The target is a DUF4440 domain-containing protein from Geodermatophilaceae.

Target sequence: MSDDVVAEVLAAEDRRYEALLGPDLPALERLFHDRLSYAHSSGVRDTKAEYLAKIENGYYDYSRLDHPVERVDVLGDTAVVVGRMDADLLVEGTPKTLDVLALAVWTRDTGEWQLLAYASTPLPASTPLPRG

Starting minibinder: QYSIVVYLLIVRREGTPEEAAEARELLVRYSELLRRAKREGSSAYPSGREFRERVQSGDPEVTAETVLREMRERLRELEAAQ

Predicted complex (target, then binder):
Amino acid sequence: MSDDVVAEVLAAEDRRYEALLGPDLPALERLFHDRLSYAHSSGVRDTKAEYLAKIENGYYDYSRLDHPVERVDVLGDTAVVVGRMDADLLVEGTPKTLDVLALAVWTRDTGEWQLLAYASTPLPASTPLPRG
Amino acid sequence: QYSIVVYLLIVRREGTPEEAAEARELLVRYSELLRRAKREGSSAYPSGREFRERVQSGDPEVTAETVLREMRERLRELEAAQ
């Protein structure tokens, strides 16, 4: 039972990172909770609308995303994914590499697992995103 | 700065379920075109500056219906350019 729920959360995580690479905007819109708070390693915090717009218009253009998971904690309708994100991307056309500790909070209050919050902590030698 | 996905979010918030379903279908078609353009190295976006400025300024004519009309028009423009 709990292993099935953990697998569901991990599948949602995989779908999110795959959708960022497309980009697959309909998938991201469905995977992001309407109340999403997305904290970038640069210190910029985006809402769902702000982050989706930046992905759509190429402000963030991901080309590689490795996202190893270290732990998943499921507490009722909430799940916390503890891991890392190692990424190559363009930020406003400028190549960047990110290597961050990643904390993702998922909820299924709508009936589907959706990303409610994300925060990252840069690791030494990461290339910071420009402050927005 | 131009964003079809933000138009969907407006329609989801302010429109009927039927209007939101149509907006999502339009987003699916748009997203396929965007992915194709990315693979081909193209960066073409549909024209939409005037309507986008009205959305940003809080124009009272920005409603779920007018946003949907804009989405349909911008998508037709992109499809015609293919």

Every structure and change in binding described here is a prediction, not a measurement.

The first candidate combines R12E, S31D and L34R, and predicted affinity falls sharply. In the starting binder, R12 forms salt bridges with the target's E29 and D34, S31 hydrogen-bonds to the backbone of target L25, and L34 rests against target E56. The variant has no reliable docked arrangement. Facing acidic residues with glutamate and adding charges at close contacts could both hurt, but their effects can't be separated. The starting design remains the baseline.

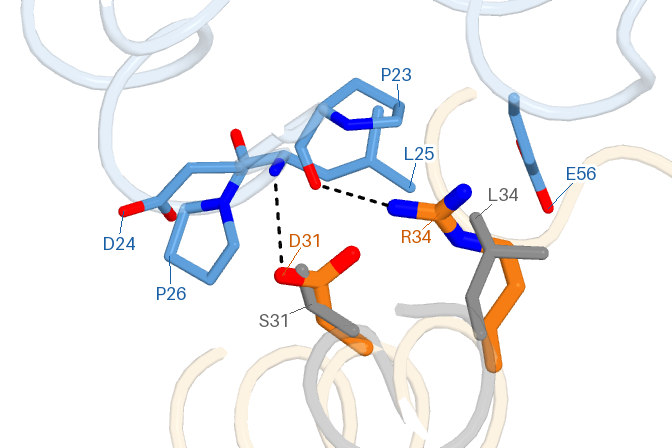
S31D and L34R near target P23, L25, P26 and E56, with old side chains gray, new ones orange and target residues blue. Only one of the repeated predictions is pictured each time, with dashes for its possible hydrogen bonds; a bond that most other predictions lack is treated as absent in the text.

K38R, on the binder's second helix, leaves it about as sticky as before in the model. The lysine makes a salt bridge with target D61 and a hydrogen bond to the backbone of L21. Arginine reaches the backbone of target I55 and E56 instead. The exchange seems to be an even one, and K38 stays.

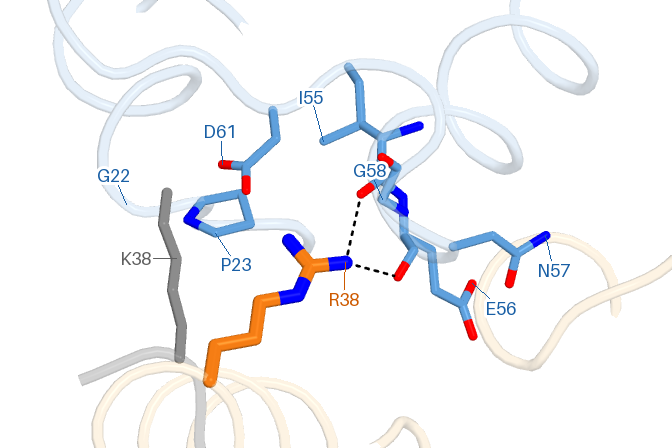
K38R beside target I55, E56 and D61.

With V28Y and K38V, the binder is expected to hold the target far more loosely. Binder V28 sits against target P26, where tyrosine may be too bulky, and valine at 38 has neither the reach nor the charge to replace lysine's polar bonds. With no credible pose to inspect, either could be responsible. Both are dropped.

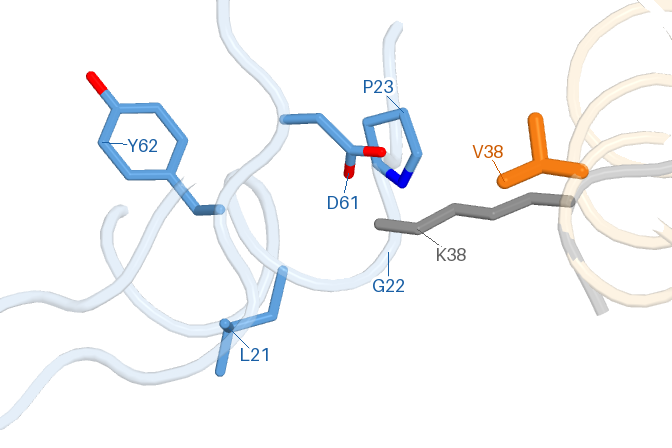
K38V laid onto the baseline pose, near target L21 and D61.

The complex bearing V5E is likely much looser than the baseline. V5, on the binder's first helix, nestles against target L52 and E56 while its backbone hydrogen-bonds to E56. Glutamate would put a negative charge beside both a greasy leucine and another acid, which plausibly explains why no convincing complex forms. The valine is kept.

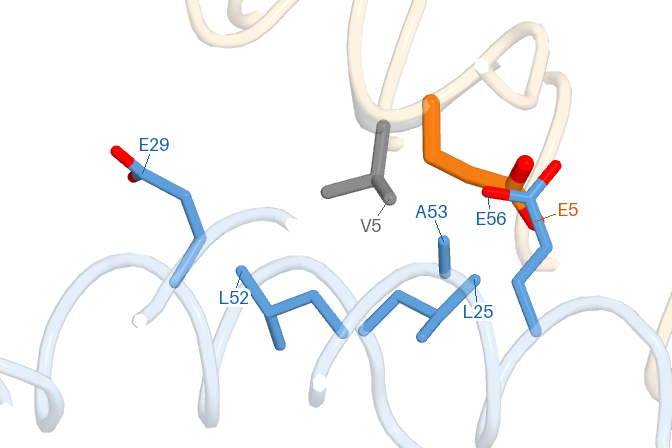
V5E laid onto the baseline pose, near target L25, L52 and E56.

When R24H is introduced, computed binding is about the same. Binder R24, on the second helix, gives up its salt bridge with target E29, and the histidine only grazes target P26. That bridge appears dispensable here, perhaps because binder R12 also pairs with E29. With nothing gained, the baseline holds.

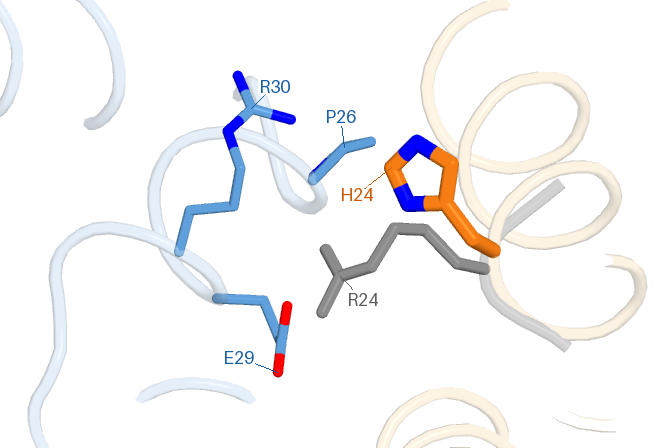
R24H beside target P26, E29 and R30.

R52M is predicted to be beneficial for binding. This position lies on the binder's third helix, and neither arginine nor methionine makes lasting contact with the target. Elsewhere, the backbone of binder Y2 gains a hydrogen bond to target N57 and V5 picks up target L25, while binder Y45 loses some of its hold on E56 and N57. The effect looks indirect, and the contacts don't reveal its cause. R52M joins the baseline.

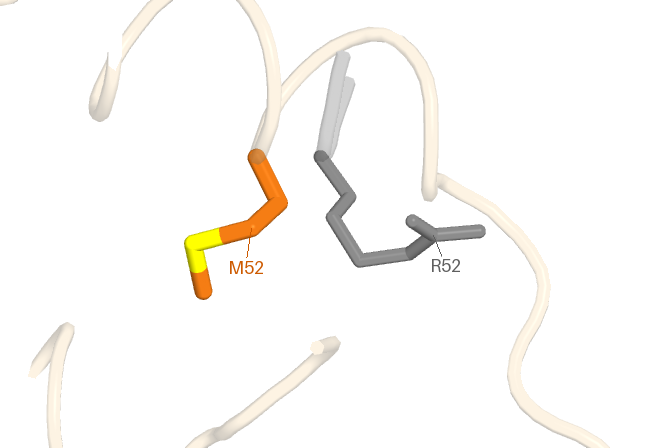
R52M, with no target residue close enough to draw.

S3R, I4H and L9Y together greatly weaken predicted affinity. Binder S3 and the backbone of I4 hydrogen-bond to target E56, while L9 lies against target E29 and A49. The replacements are larger and may crowd the start of the first helix, but the variant can't be placed with any certainty, and no single culprit emerges. None is kept.

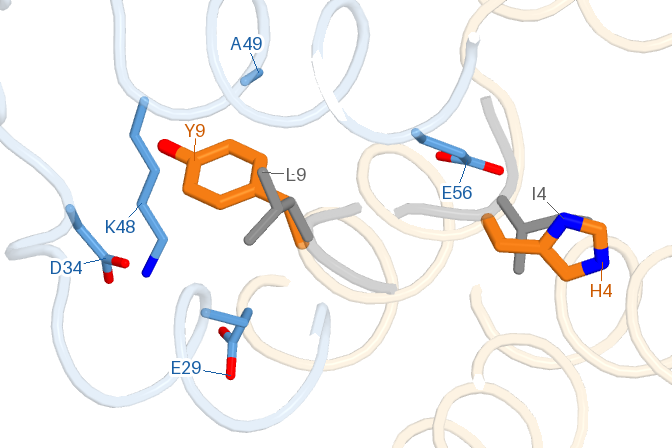
L9Y and I4H near target E29, K48, A49 and E56.

V6G with R12I makes the modelled binder stickier. Position 6, on the first helix, has no stable target contact before or after. At 12, isoleucine trades the salt bridges with target E29 and D34 for packing against E29, and removes a positive charge from beside target K48. Binder L9 also gains target L52 and binder L27 gains E29, though some other contacts fade. Closer packing and less repulsion may outweigh the lost bridges, but neither mutation is tested alone. Both enter the baseline.

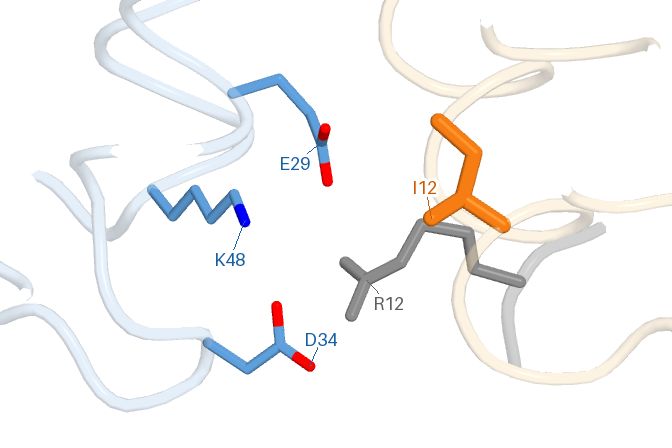
R12I beside target E29, D34 and K48.

Once S31R is made, the binder is expected to bind much more loosely. In the baseline, this second-helix serine tucks against target P26 and hydrogen-bonds to the backbone of P23 and L25. Arginine can donate hydrogen bonds too, but is probably far too long for the space, and no dependable pose results. Serine stays.

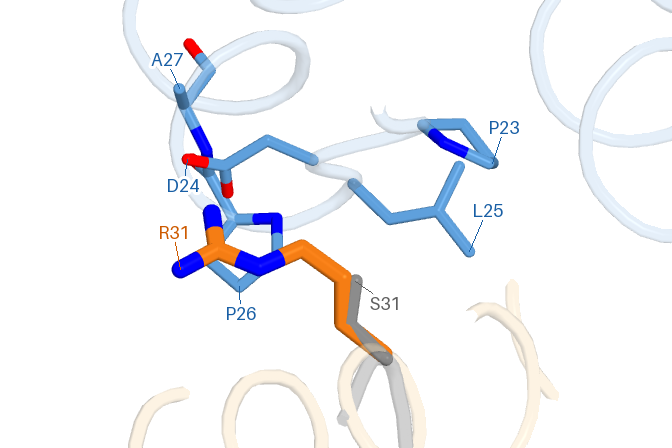
S31R laid onto the baseline pose, near target P23, L25 and P26.

A complex carrying I4P, L34I and R35A is likely no different in strength from the baseline. Binder P4 packs against target E56 in place of a backbone hydrogen bond, and I34 reaches target P23 as well as E56. Alanine at 35 merely brushes target G22 and P23, giving up arginine's hydrogen bond to the P23 backbone and its salt bridge with target D24. Gains and losses may cancel, and the set is not adopted.

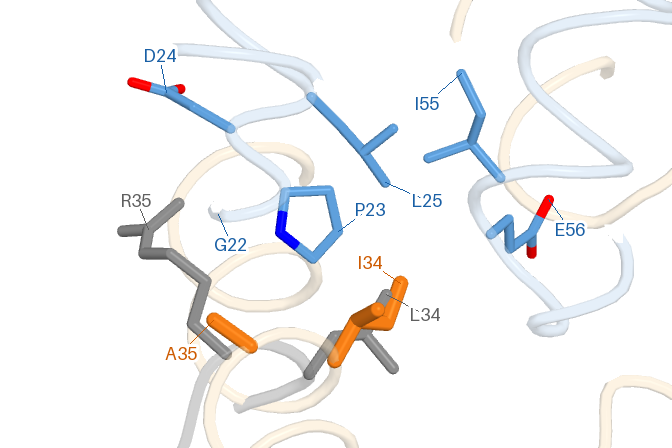
R35A and L34I near target G22, P23, D24 and E56.

When I4P is introduced alone, the predicted complex is weaker. Proline has no backbone NH, so it cannot donate the hydrogen bond that I4 offers target E56. Its ring touches E56 instead, and neighboring V5 loses contact with target L52. This suggests that the previous candidate's other mutations were offsetting a cost. The baseline keeps I4.

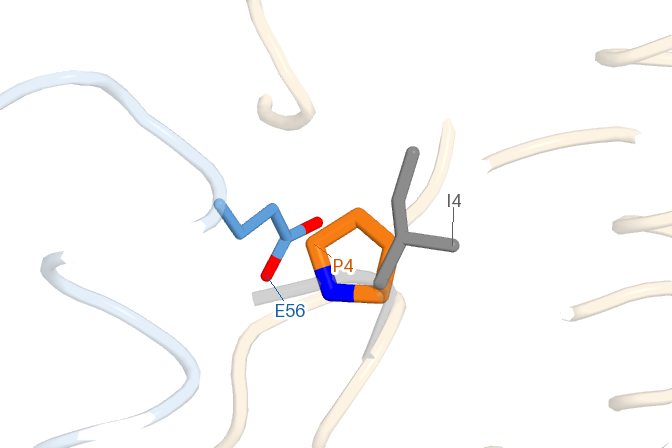
I4P beside target E56.

S31F is predicted to be highly detrimental. Phenylalanine has no hydroxyl for the backbone of target P23 and L25, and its ring needs much more room than serine has beside P26. The model finds no clear way to dock it, so bulk and lost bonding both remain possible causes. It is discarded.

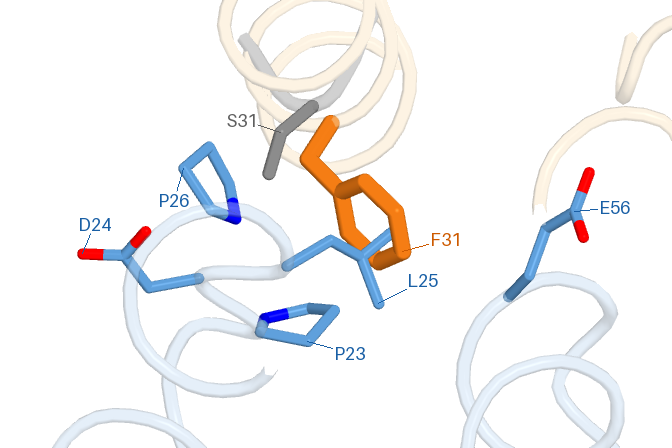
S31F laid onto the baseline pose, near target P23, L25 and P26.

S31A also cuts predicted affinity sharply. The binder shifts to a different pose, in which A31 has no consistent target contact. Alanine is essentially serine without the hydroxyl, so crowding can't be the explanation. Taken with the arginine and phenylalanine results, this points to a need for a short hydrogen-bonding side chain that fits against the target's P23 to P26 stretch. S31 is retained.

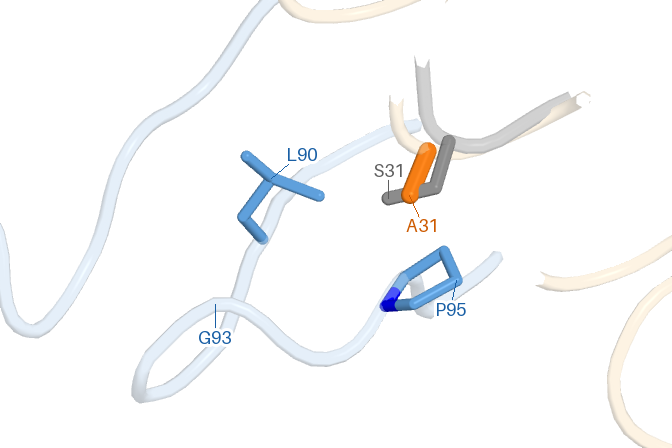
S31A near target L90, G93 and P95, with the old binder laid onto the new pose.

Combining I4P, L34I and P60G renders the binder stickier in the prediction. Again P4 lies against target E56, and I34 spans target P23 and E56. Binder K38 adds packing against target D61, while R35 loses its salt bridge with D24. Position 60, in a binder loop, stays clear of the interface. This time V5 keeps its contact with target L52. Since I4P alone is unfavorable, the gain presumably depends on L34I, P60G or the combination. All three go into the baseline.

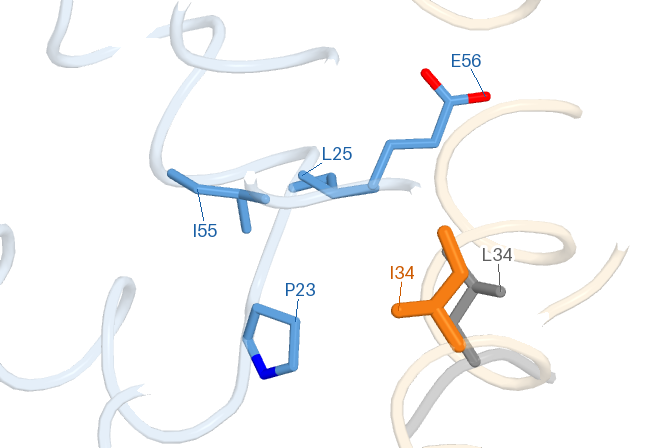
L34I beside target P23, L25, I55 and E56.

With L9M, L27K and I34F, the binder is expected to bind far more loosely. Binder L9 covers target E29, K48, A49 and L52, binder L27 covers L25, P26 and E29, and I34 sits between P23 and E56. A more flexible chain, a new charge and a large ring could each upset this packing, and there is no trustworthy pose to tell them apart. The baseline is unchanged.

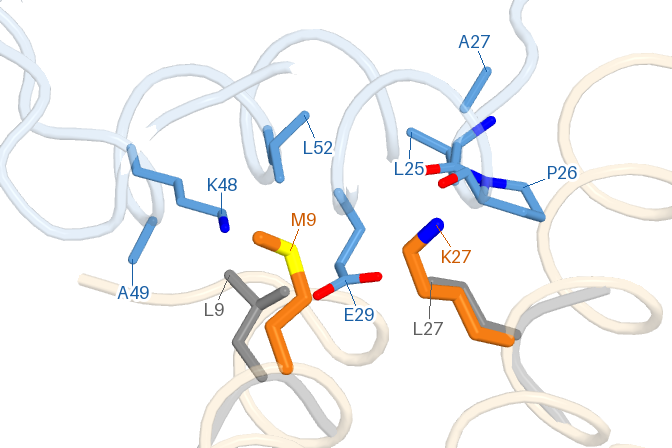
L9M and L27K laid onto the baseline pose, near target L25, P26, E29 and L52.

The complex with I34Y is likely much looser than the baseline, and its geometry is left unresolved. Leucine and isoleucine both fit against target E56 from this spot on the second helix. Tyrosine's long, rigid side chain probably exceeds the room between target P23 and E56, so isoleucine stays.

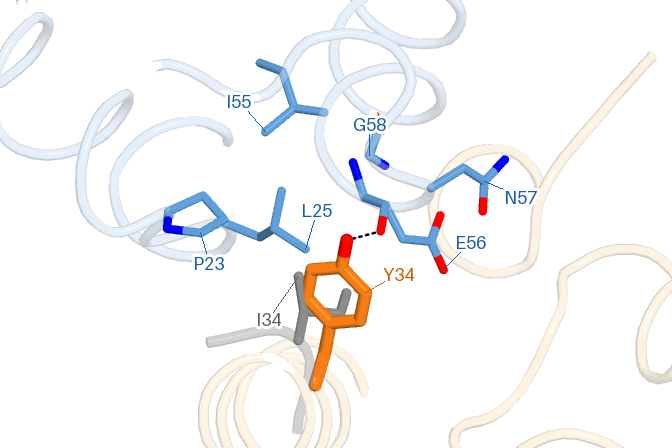
I34Y near target P23, I55 and E56.

When V5T, S31R and I34R are introduced, the computed complex is far weaker and has no well-defined pose. Threonine adds polarity where binder V5 meets target L52, and arginine replaces the compact I34 beside target P23 and E56. S31R is very damaging by itself, so this candidate says little about the other two. None carries forward.

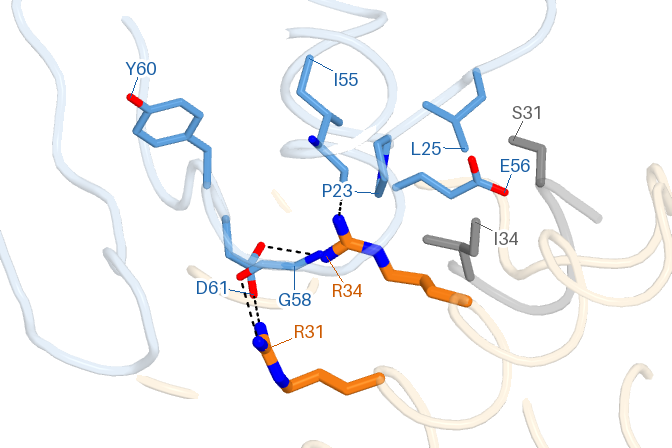
I34R and S31R near target P23, L25 and E56.

Y45E is predicted to be strongly detrimental. From a binder loop, the tyrosine lies across target E56, N57 and G58. Glutamate keeps no steady contact there, and binder K38 also loses its packing against target D61. The likely costs are the missing aromatic surface and a negative charge brought toward an acidic patch. Y45 stays.

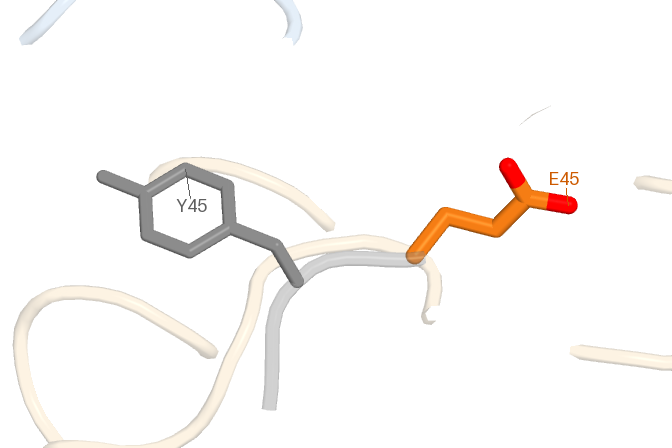
Y45E with the old binder laid onto the new pose and no target residue close enough to draw.

The best design overall is the baseline carrying I4P, V6G, R12I, L34I, R52M and P60G. It is predicted to bind far better than the starting design, with a confidently modelled interface.

Final sequence: QYSPVGYLLIVIREGTPEEAAEARELLVRYSELIRRAKREGSSAYPSGREFMERVQSGDGEVTAETVLREMRERLRELEAAQ

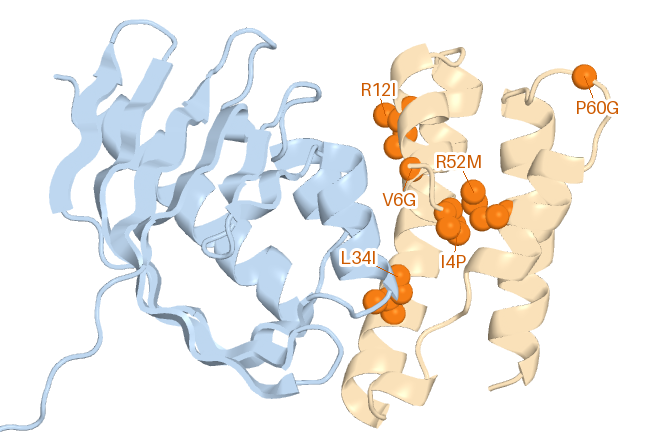
The final complex, with the target pale blue, the binder pale orange and side chains that differ from the start as orange spheres.

For this target, the predictions favor a closely fitted binder that covers L25, P26 and L52 and surrounds E56. The clearest requirements come from single mutations: a small hydrogen-bonding serine at binder position 31, a nonpolar valine at 5, a medium aliphatic residue such as isoleucine at 34, and tyrosine at 45. Binder S3 and Y30 supply hydrogen bonds to target E56, and L9, I12, L27 and V28 add nonpolar packing, though their individual contributions are not isolated. Position 38 accepts either lysine or arginine.

Salt bridges appear more negotiable than fit, since those from binder positions 12, 24 and 35 can each be lost in some setting without an overall predicted penalty. The predictions argue against acids at binder positions 5 and 45, a large ring at 34, and either adding bulk or removing the hydroxyl at 31. They favor proline at 4 only alongside L34I and P60G, and methionine at 52 even though it lies away from the interface.